# Designing a minibinder against very short patch repair endonuclease

Target sequence: MGDRLSPEARSAHMRLITKKNTRPEIRVRKLLHALGYRFRLHRHDLPGSPDIVLPRRRTAIFVHGCFWHQHAGCRLARKPKSRLEYWLPKLERNAMRDQEIDMRLRELGWRSATIWECETRHEESLRGRLLELLS

Starting binder sequence: QEEEEEKEAREREAERIFNEAIIYVIEDGDEGAIERAEEEIKELVPPKEARIMREAMEELASEALQ

Here is the predicted structure of the unmutated complex.
């Protein structure tokens, strides 16, 4: 009986694993590779532990969710009107951490660059953003 | 502790799902995206948080469409 619930939970887990291959940061990695850029993954020795770094350009790329990291001017970045005791601490913590990570990277001679998740949805938008950031 | 790191990882995944659902509604007109997102988020965070997230997704998508 309990074992039968495991197949359903395992199915949900497999969907999470499959969706991992369509994550915004994976879309960025694939396009960087297709464009011929050399990058490294999983630099845990840098502030923010960026998943995508271009060492020769000393650039760390962060893929940020628009709501959670408050993408300026974006329709997706508006604050909810309800449940502010839940949302405001989370949003403020993320904003403060983003600023601290950027400062620490700059102190080490690294540039941080942001790609917003909304920009990864369509390949042409992402391509344009990457060419802009890396030109 | 490892359990706190796993909790943070699940919350970040839920955040990613949250953001994509709003985009799917706004850009693609995918009216079912928020419901599907909540189902995935329930596997990652406590049910109360999943409901709070669903309420926010609905509010944000509605405001962005008007």
């Amino acid at each position: 009986m309990g074992d039968r619930l495991s197949p359903e939970a395992r199915s949900a887990h497999m969907r999470l694993i499959t969706k991992k291959n369509t994550r915004p940061e994976i879309r960025v990695r694939k396009l960087l590779h297709a464009l011929g850029y050399r990058f490294r993954l999983h630099r845990h020795d840098l502030p923010g532990s960026p998943d995508i770094v271009l060492p020769r350009r000393r650039t760390a790329i962060f893929v940020h969710g628009c709501f959670w990291h408050q993408h300026a001017g974006c329709r997706l970045a508006r604050k909810p009107k309800s449940r502010l005791e839940y949302w405001l601490p989370k949003l403020e913590r993320n904003a403060m951490r983003d600023q601290e990570i950027d400062m620490r990277l700059r102190e080490l001679g690294w540039r941080s660059a942001t790609i917003w998740e909304c920009e990864t949805r369509h390949e042409e938008s992402l391509r344009g953003r990457l060419l802009e950031l890396l030109s | 502790q490892e359990e706190e790191e796993e909790k943070e990882a699940r919350e970040r995944e839920a955040e990613r799902i949250f953001n994509e659902a709003i985009i799917y509604v706004i850009e693609d007109g995918d009216e079912g995206a928020i419901e599907r997102a909540e189902e995935e988020i329930k596997e990652l965070v406590p049910p109360k948080e999943a409901r709070i997230m669903r309420e926010a997704m609905e509010e944000l998508a509605s405001e962005a469409l008007q």

## The site

The target is very short patch repair endonuclease, a DNA repair enzyme from Pseudomonadota. The site combines aromatic residues (Phe67, Trp68, Tyr86 and Trp87) with basic ones, including Arg23, Arg83 and a loop bearing Arg75, Arg78 and Lys81.

The 66-residue binder meets this surface with helices 1 and 3. Its Phe18, Ile52, Met53 and Leu60 lie against the aromatic residues, while its Glu13, Glu55 and Glu63 form salt bridges.

Each mutant is compared with the template, the best design so far, which is initially the starting binder. All structures and shifts in binding are computational predictions, untested by experiment.

## Mutant 1: N19K, E27Q

With N19K and E27Q in helix 1, computed binding goes down sharply. Binder Asn19 only brushes target residues 65 to 68 and Glu117, whereas Lys19 forms a salt bridge with Glu117. Gln27 turns a marginal contact with target Arg121 into a hydrogen bond. These apparent gains do not explain the drop, and the template stays.

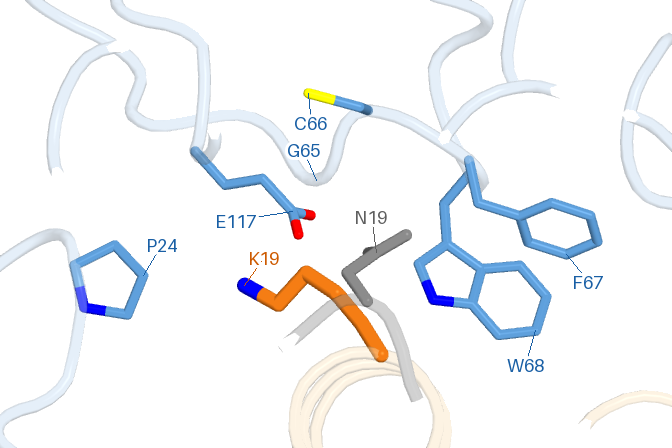
N19K near target Phe67, Trp68 and Glu117, with the old side chain gray, the new one orange and target residues blue. Only one of the repeated predictions is pictured each time, with dashes for its possible hydrogen bonds; the text goes by what most predictions agree on, which may be fewer bonds.

## Mutant 2: F18L, Y24E, I52V

Computed binding goes down with F18L, Y24E and I52V. In helix 1, Leu18 meets target Trp68 but gives up the phenyl ring's contacts with Phe67 and Trp87, a plausible cost. Val52 in helix 3 keeps the partners of isoleucine, and position 24 goes from no stable contact to grazing target Arg121.

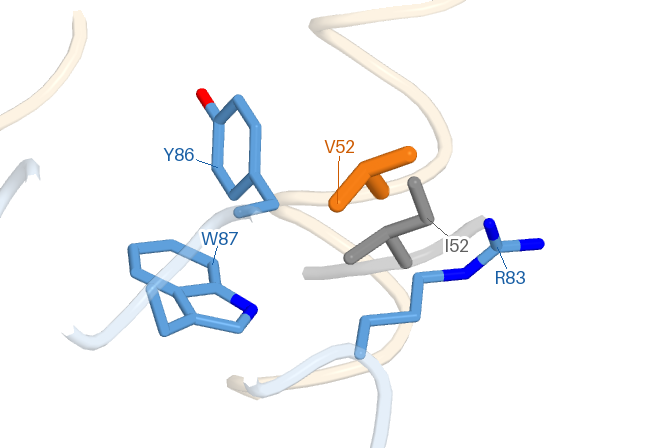
I52V beside target Arg83, Tyr86 and Trp87.

## Mutant 3: E20L, M53P

E20L and M53P together send computed binding down. The binder repositions, and position 20 in helix 1 trades a faint contact with target Glu117 for packing against Ile17 and Pro24. Pro53 keeps methionine's contact with target Trp87 but loses Trp68. Proline lacks a backbone amide hydrogen, so it may also weaken helix 3.

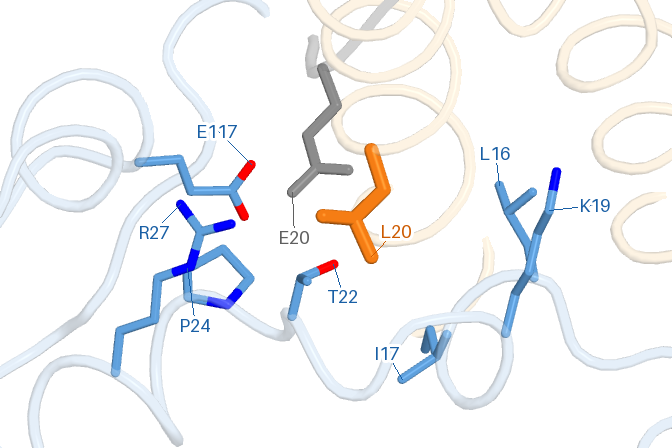
E20L near target Ile17, Pro24 and Glu117.

## Mutant 4: I23M, I26A, L65I

With I23M, I26A and L65I, computed binding is about unchanged. Met23 in helix 1 keeps target Glu117 as a neighbour and exchanges Leu76 for Arg121, while binder positions 26 and 65 remain peripheral. Binder Glu27 gains a salt bridge to target Arg75 without net benefit, so the template is kept.

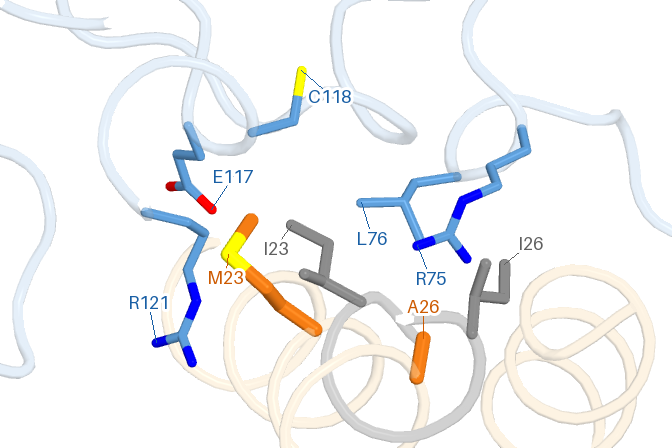
I23M and I26A with target Arg75, Leu76, Glu117 and Arg121.

## Mutant 5: F18L, E49A, A64G

When F18L joins E49A and A64G, computed binding goes down. Leu18 again loses target Phe67 and Trp87. In helix 3, Ala49 scarcely reaches target Tyr86, and Gly64 loses the backbone hydrogen bond to target Arg75. New salt bridges to target Lys90 do not compensate. Both Leu18 mutants decline, suggesting that the phenyl ring matters, though neither isolates it.

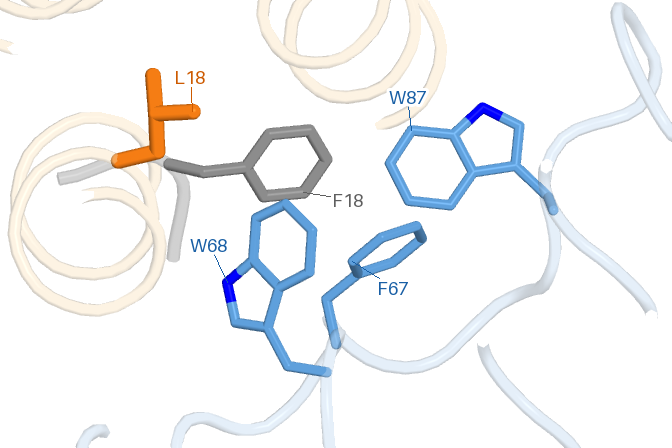
F18L among target Phe67, Trp68 and Trp87.

## Mutant 6: E15Y, E49D, E63Y

Computed binding goes up with E15Y, E49D and E63Y. In helix 1, Tyr15 reaches target Phe67 and Trp87 as well as Trp68, the partner of glutamate. The shorter Asp49 adds a hydrogen bond to target Tyr86. Near the end of helix 3, Tyr63 gives up a salt bridge with target Lys81 to rest against Arg78, and binder Glu11 also pairs with target Lys90.

Aromatic rings suit arginine's flat charged group, which may contribute, but the credit cannot be divided. This mutant becomes the template.

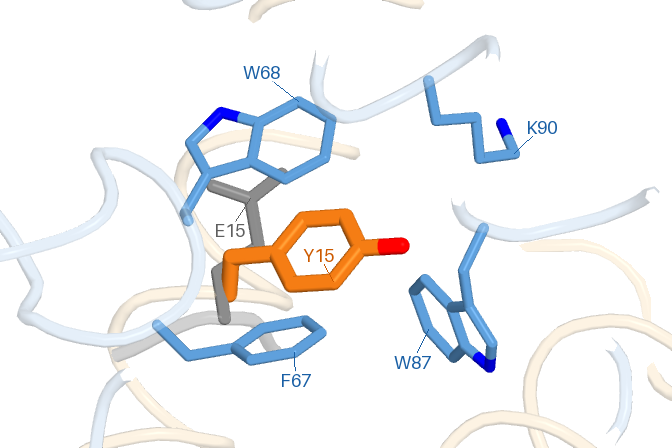
E15Y with target Phe67, Trp68, Trp87 and Lys90.

## Mutant 7: Y15E, I52L

With the reversion Y15E and the change I52L, computed binding goes up. Glu15 keeps only target Trp68, and Leu52 retains target Arg83 and Tyr86 while releasing Trp87.

The gain may come from the binder settling differently. Its Arg16 leaves the like charge of target Arg23 and lies against Thr22 and Lys20, although that lysine is also positive and binder Glu13 loses its salt bridge. The new template carries E49D, I52L and E63Y.

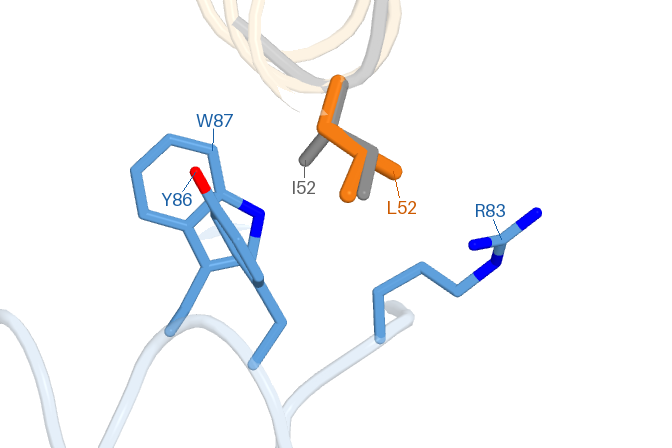
I52L beside target Arg83, Tyr86 and Trp87, with the old binder overlaid on the new pose.

## Mutant 8: E20D, I23L, K42A

E20D, I23L and K42A leave computed binding roughly level. Asp20 stays against target Thr22 and adds a hydrogen bond to the Arg23 backbone. Leu23 keeps target Pro24 and swaps Arg23 for Arg121. Position 42 in helix 2 has no stable target contact either way. The set appears tolerated but is not carried forward.

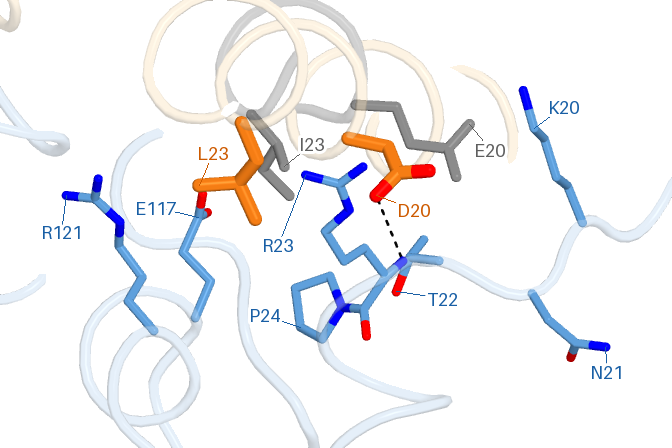
I23L and E20D near target Thr22, Arg23, Pro24 and Arg121.

## Mutant 9: E59L, L60N

After E59L and L60N in helix 3, computed binding goes down. Binder Glu59 lies along target Pro80 and Lys81 and hydrogen bonds to the Lys81 backbone, which a leucine side chain cannot do. Polar Asn60 makes only glancing contacts where leucine rested on target Phe67 and Leu76. Either loss could loosen the hold on the loop.

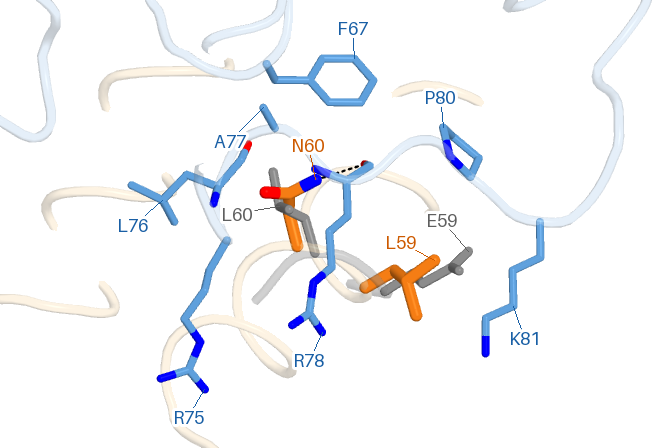
L60N and E59L with target Phe67, Leu76, Pro80 and Lys81.

## Mutant 10: I23W, L60W, Y63W

Computed binding goes down steeply with I23W, L60W and Y63W. Trp23 gains a hydrogen bond to target Glu117, and Trp60 gains one to the backbone of target Leu76. However, position 60 loses target Phe67, position 63 loses its hydrogen bonds to target Arg75 and Arg78, and binder Glu27 parts from target Arg121. The bulky rings may displace better interactions than they create.

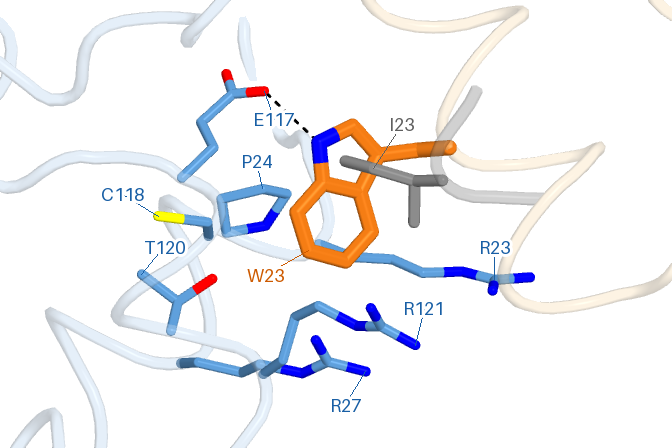
I23W near target Pro24, Glu117 and Arg121.

## Mutant 11: I26L, Y63D

I26L and Y63D drive computed binding far down. In helix 1, Leu26 loses isoleucine's packing with target Leu76 and Arg121. Asp63 offers only a backbone hydrogen bond to target Arg78, where tyrosine lay against both Arg75 and Arg78, and the binder moves. An acid looks well matched to this basic loop, yet it forms no salt bridge.

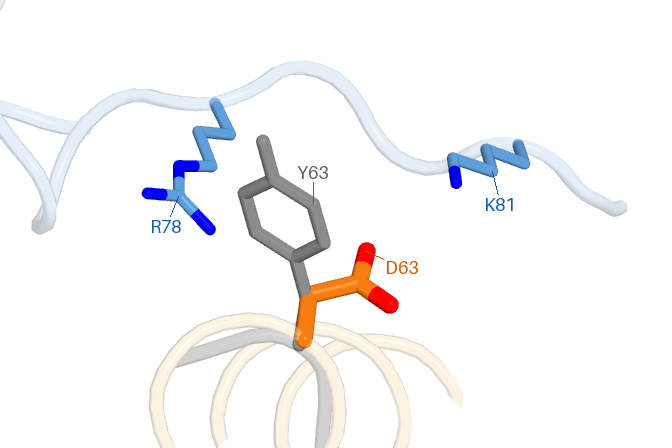
Y63D beside target Arg78 and Lys81, with the old binder overlaid on the new pose.

## Mutant 12: A9H, R10I, R16A

With A9H, R10I and R16A in helix 1, computed binding goes down markedly. Ala16 cannot reach target Lys20 and Thr22, and the binder changes position. Positions 9 and 10 make no lasting target contact before or after. Arginine's long side chain may therefore be useful despite the nearby positive charge, although the other changes could act indirectly.

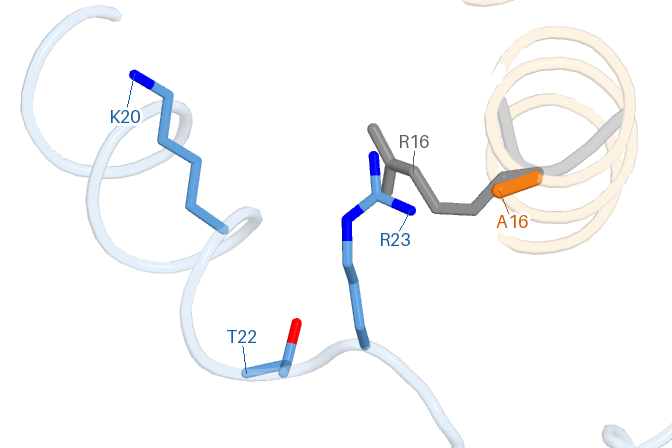
R16A with target Lys20, Thr22 and Arg23.

## Mutant 13: E15Q, N19D, Y63V

Computed binding holds about steady with E15Q, N19D and Y63V. Gln15 stays on target Trp68 and adds a hydrogen bond to Asn94, while Asp19 brings a like charge near target Glu117, so the effects may offset. Val63 preserves the backbone bond to target Arg75 and the packing with Arg78, suggesting that a ring is not essential. The template stays.

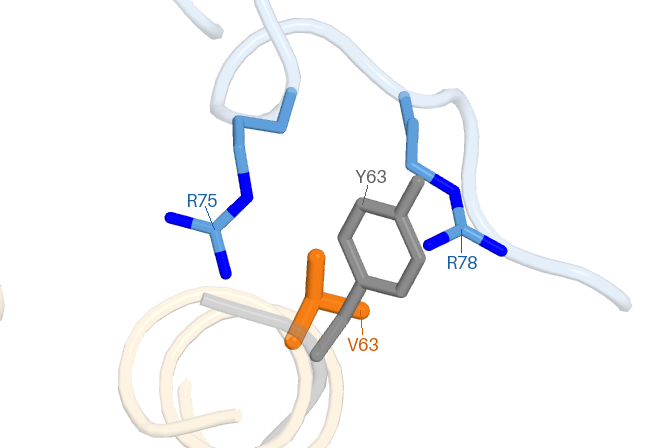
Y63V beside target Arg75 and Arg78.

## Mutant 14: R10F, E15L, F18W

Combining R10F, E15L and F18W takes computed binding down sharply. Position 10 remains outside the interface, and Leu15 adds target Trp87 to its Trp68 contact. Trp18 keeps target Phe67 but loses Trp68, and the shifted binder loses packing with target Lys20 and Thr22. The larger ring may fit poorly, though its effect is not isolated.

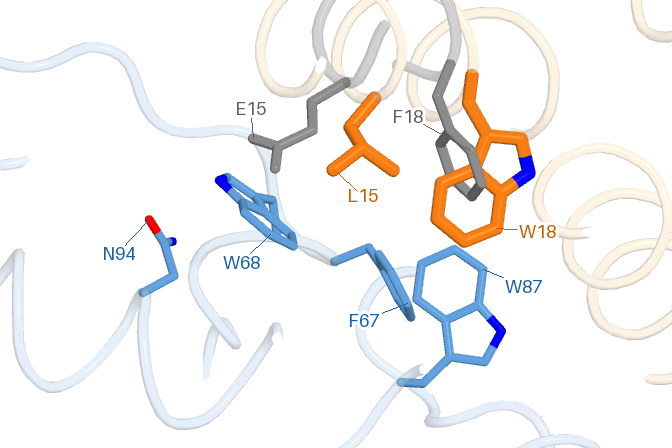
E15L and F18W among target Phe67, Trp68, Trp87 and Asn94.

## Mutant 15: E15M, I26L, Y63D

With E15M, I26L and Y63D, computed binding goes down. Positions 26 and 63 again lose their former packing, and the binder moves. Met15 extends from target Trp68 to Phe67 and Trp87. Only E15M separates this design from mutant 11, which falls further, so a flexible nonpolar side chain here seems to soften the loss.

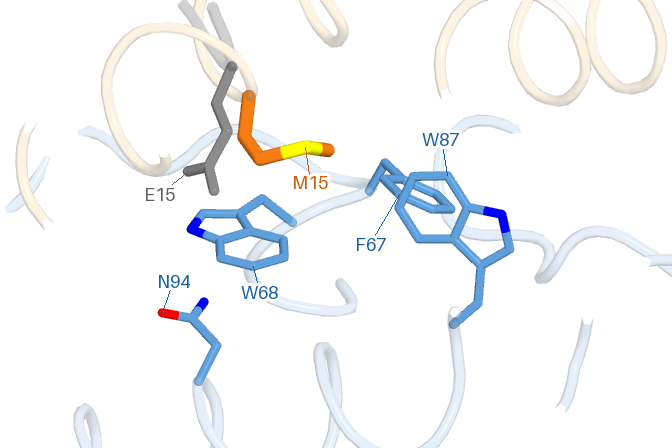
E15M with target Phe67, Trp68, Trp87 and Asn94.

## Mutant 16: F18M, E20L, L52D

Computed binding goes far down with F18M, E20L and L52D. Met18 loses target Phe67, and Leu20 moves from target Thr22 to Pro24 as the binder reorients. Asp52 still touches target Tyr86 but replaces packing against Arg83 with a salt bridge. An exposed charge pair may be poor compensation for lost nonpolar contact.

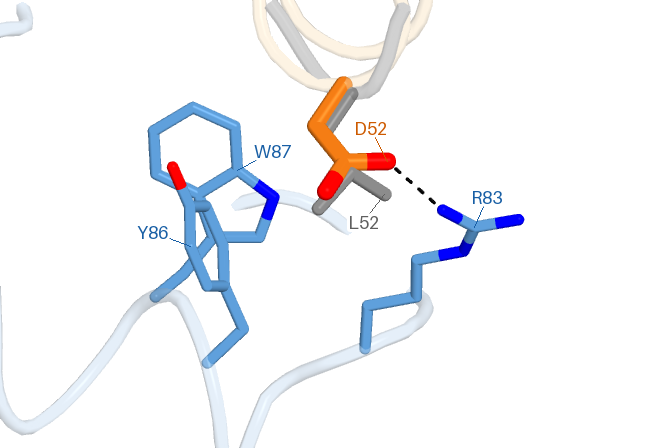
L52D near target Arg83, Tyr86 and Trp87, with the old binder overlaid on the new pose.

## Mutant 17: A9E, E15Q, D49E

A9E, E15Q and D49E send computed binding down steeply. Position 9 stays clear of the target, and Gln15 remains on target Trp68. The longer Glu49 leaves target Tyr86 for a salt bridge with Lys90, while the displaced binder's Arg16 loses target Lys20 and Thr22. Since Gln15 is tolerated in mutant 13, D49E is a plausible but unproven cause.

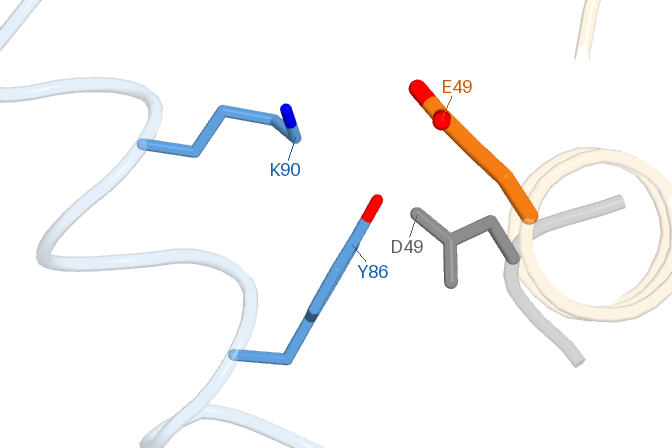
D49E beside target Tyr86 and Lys90.

## The resulting design

Mutant 7 is the best overall. It differs from the start by E49D, I52L and E63Y, all in helix 3. Its computed binding is far higher, and its interface is predicted with confidence.

Final binder sequence: QEEEEEKEAREREAERIFNEAIIYVIEDGDEGAIERAEEEIKELVPPKDARLMREAMEELASYALQ

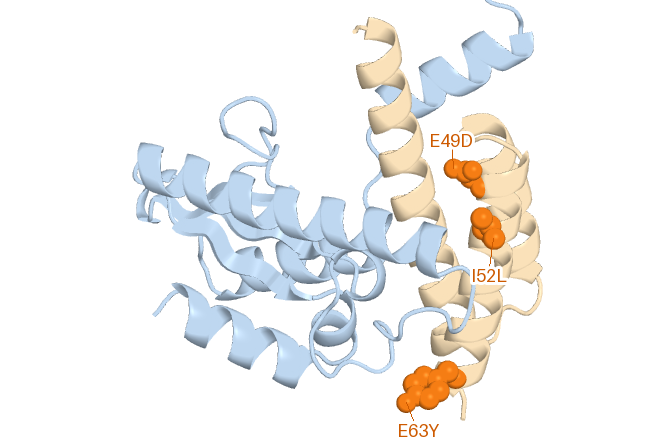
The final complex, with the target pale blue, the binder pale orange and side chains that differ from the start as orange spheres.

## What this target wants from a binder

The predictions favor a nonpolar centre, with binder Phe18, Leu52, Met53, Ala56 and Leu60 covering target Phe67, Trp68, Tyr86 and Trp87. Every mutant replacing Phe18 or Leu60 has lower computed binding, although changes come in groups and single-position preferences remain inferences.

Along helix 3, they favor a short acid at 49 to hydrogen bond with target Tyr86, glutamate at 59 for the target Lys81 backbone, and an uncharged side chain such as tyrosine or valine at 63 against target Arg78. Along helix 1, they favor the long Arg16 beside target Lys20 and Thr22, and the branched Ile26 against target Leu76 and Arg121. Binder Glu27 and Asp28 supply salt bridges to target arginines, while positions 15 and 23 accept some variety.

The predictions argue against proline within helix 3, tryptophan at 18 or 60, polar residues in place of Leu52 or Leu60, and aspartate at 63. Although the site is rich in positive charge, designs that give up established packing for a new salt bridge tend to lose computed binding.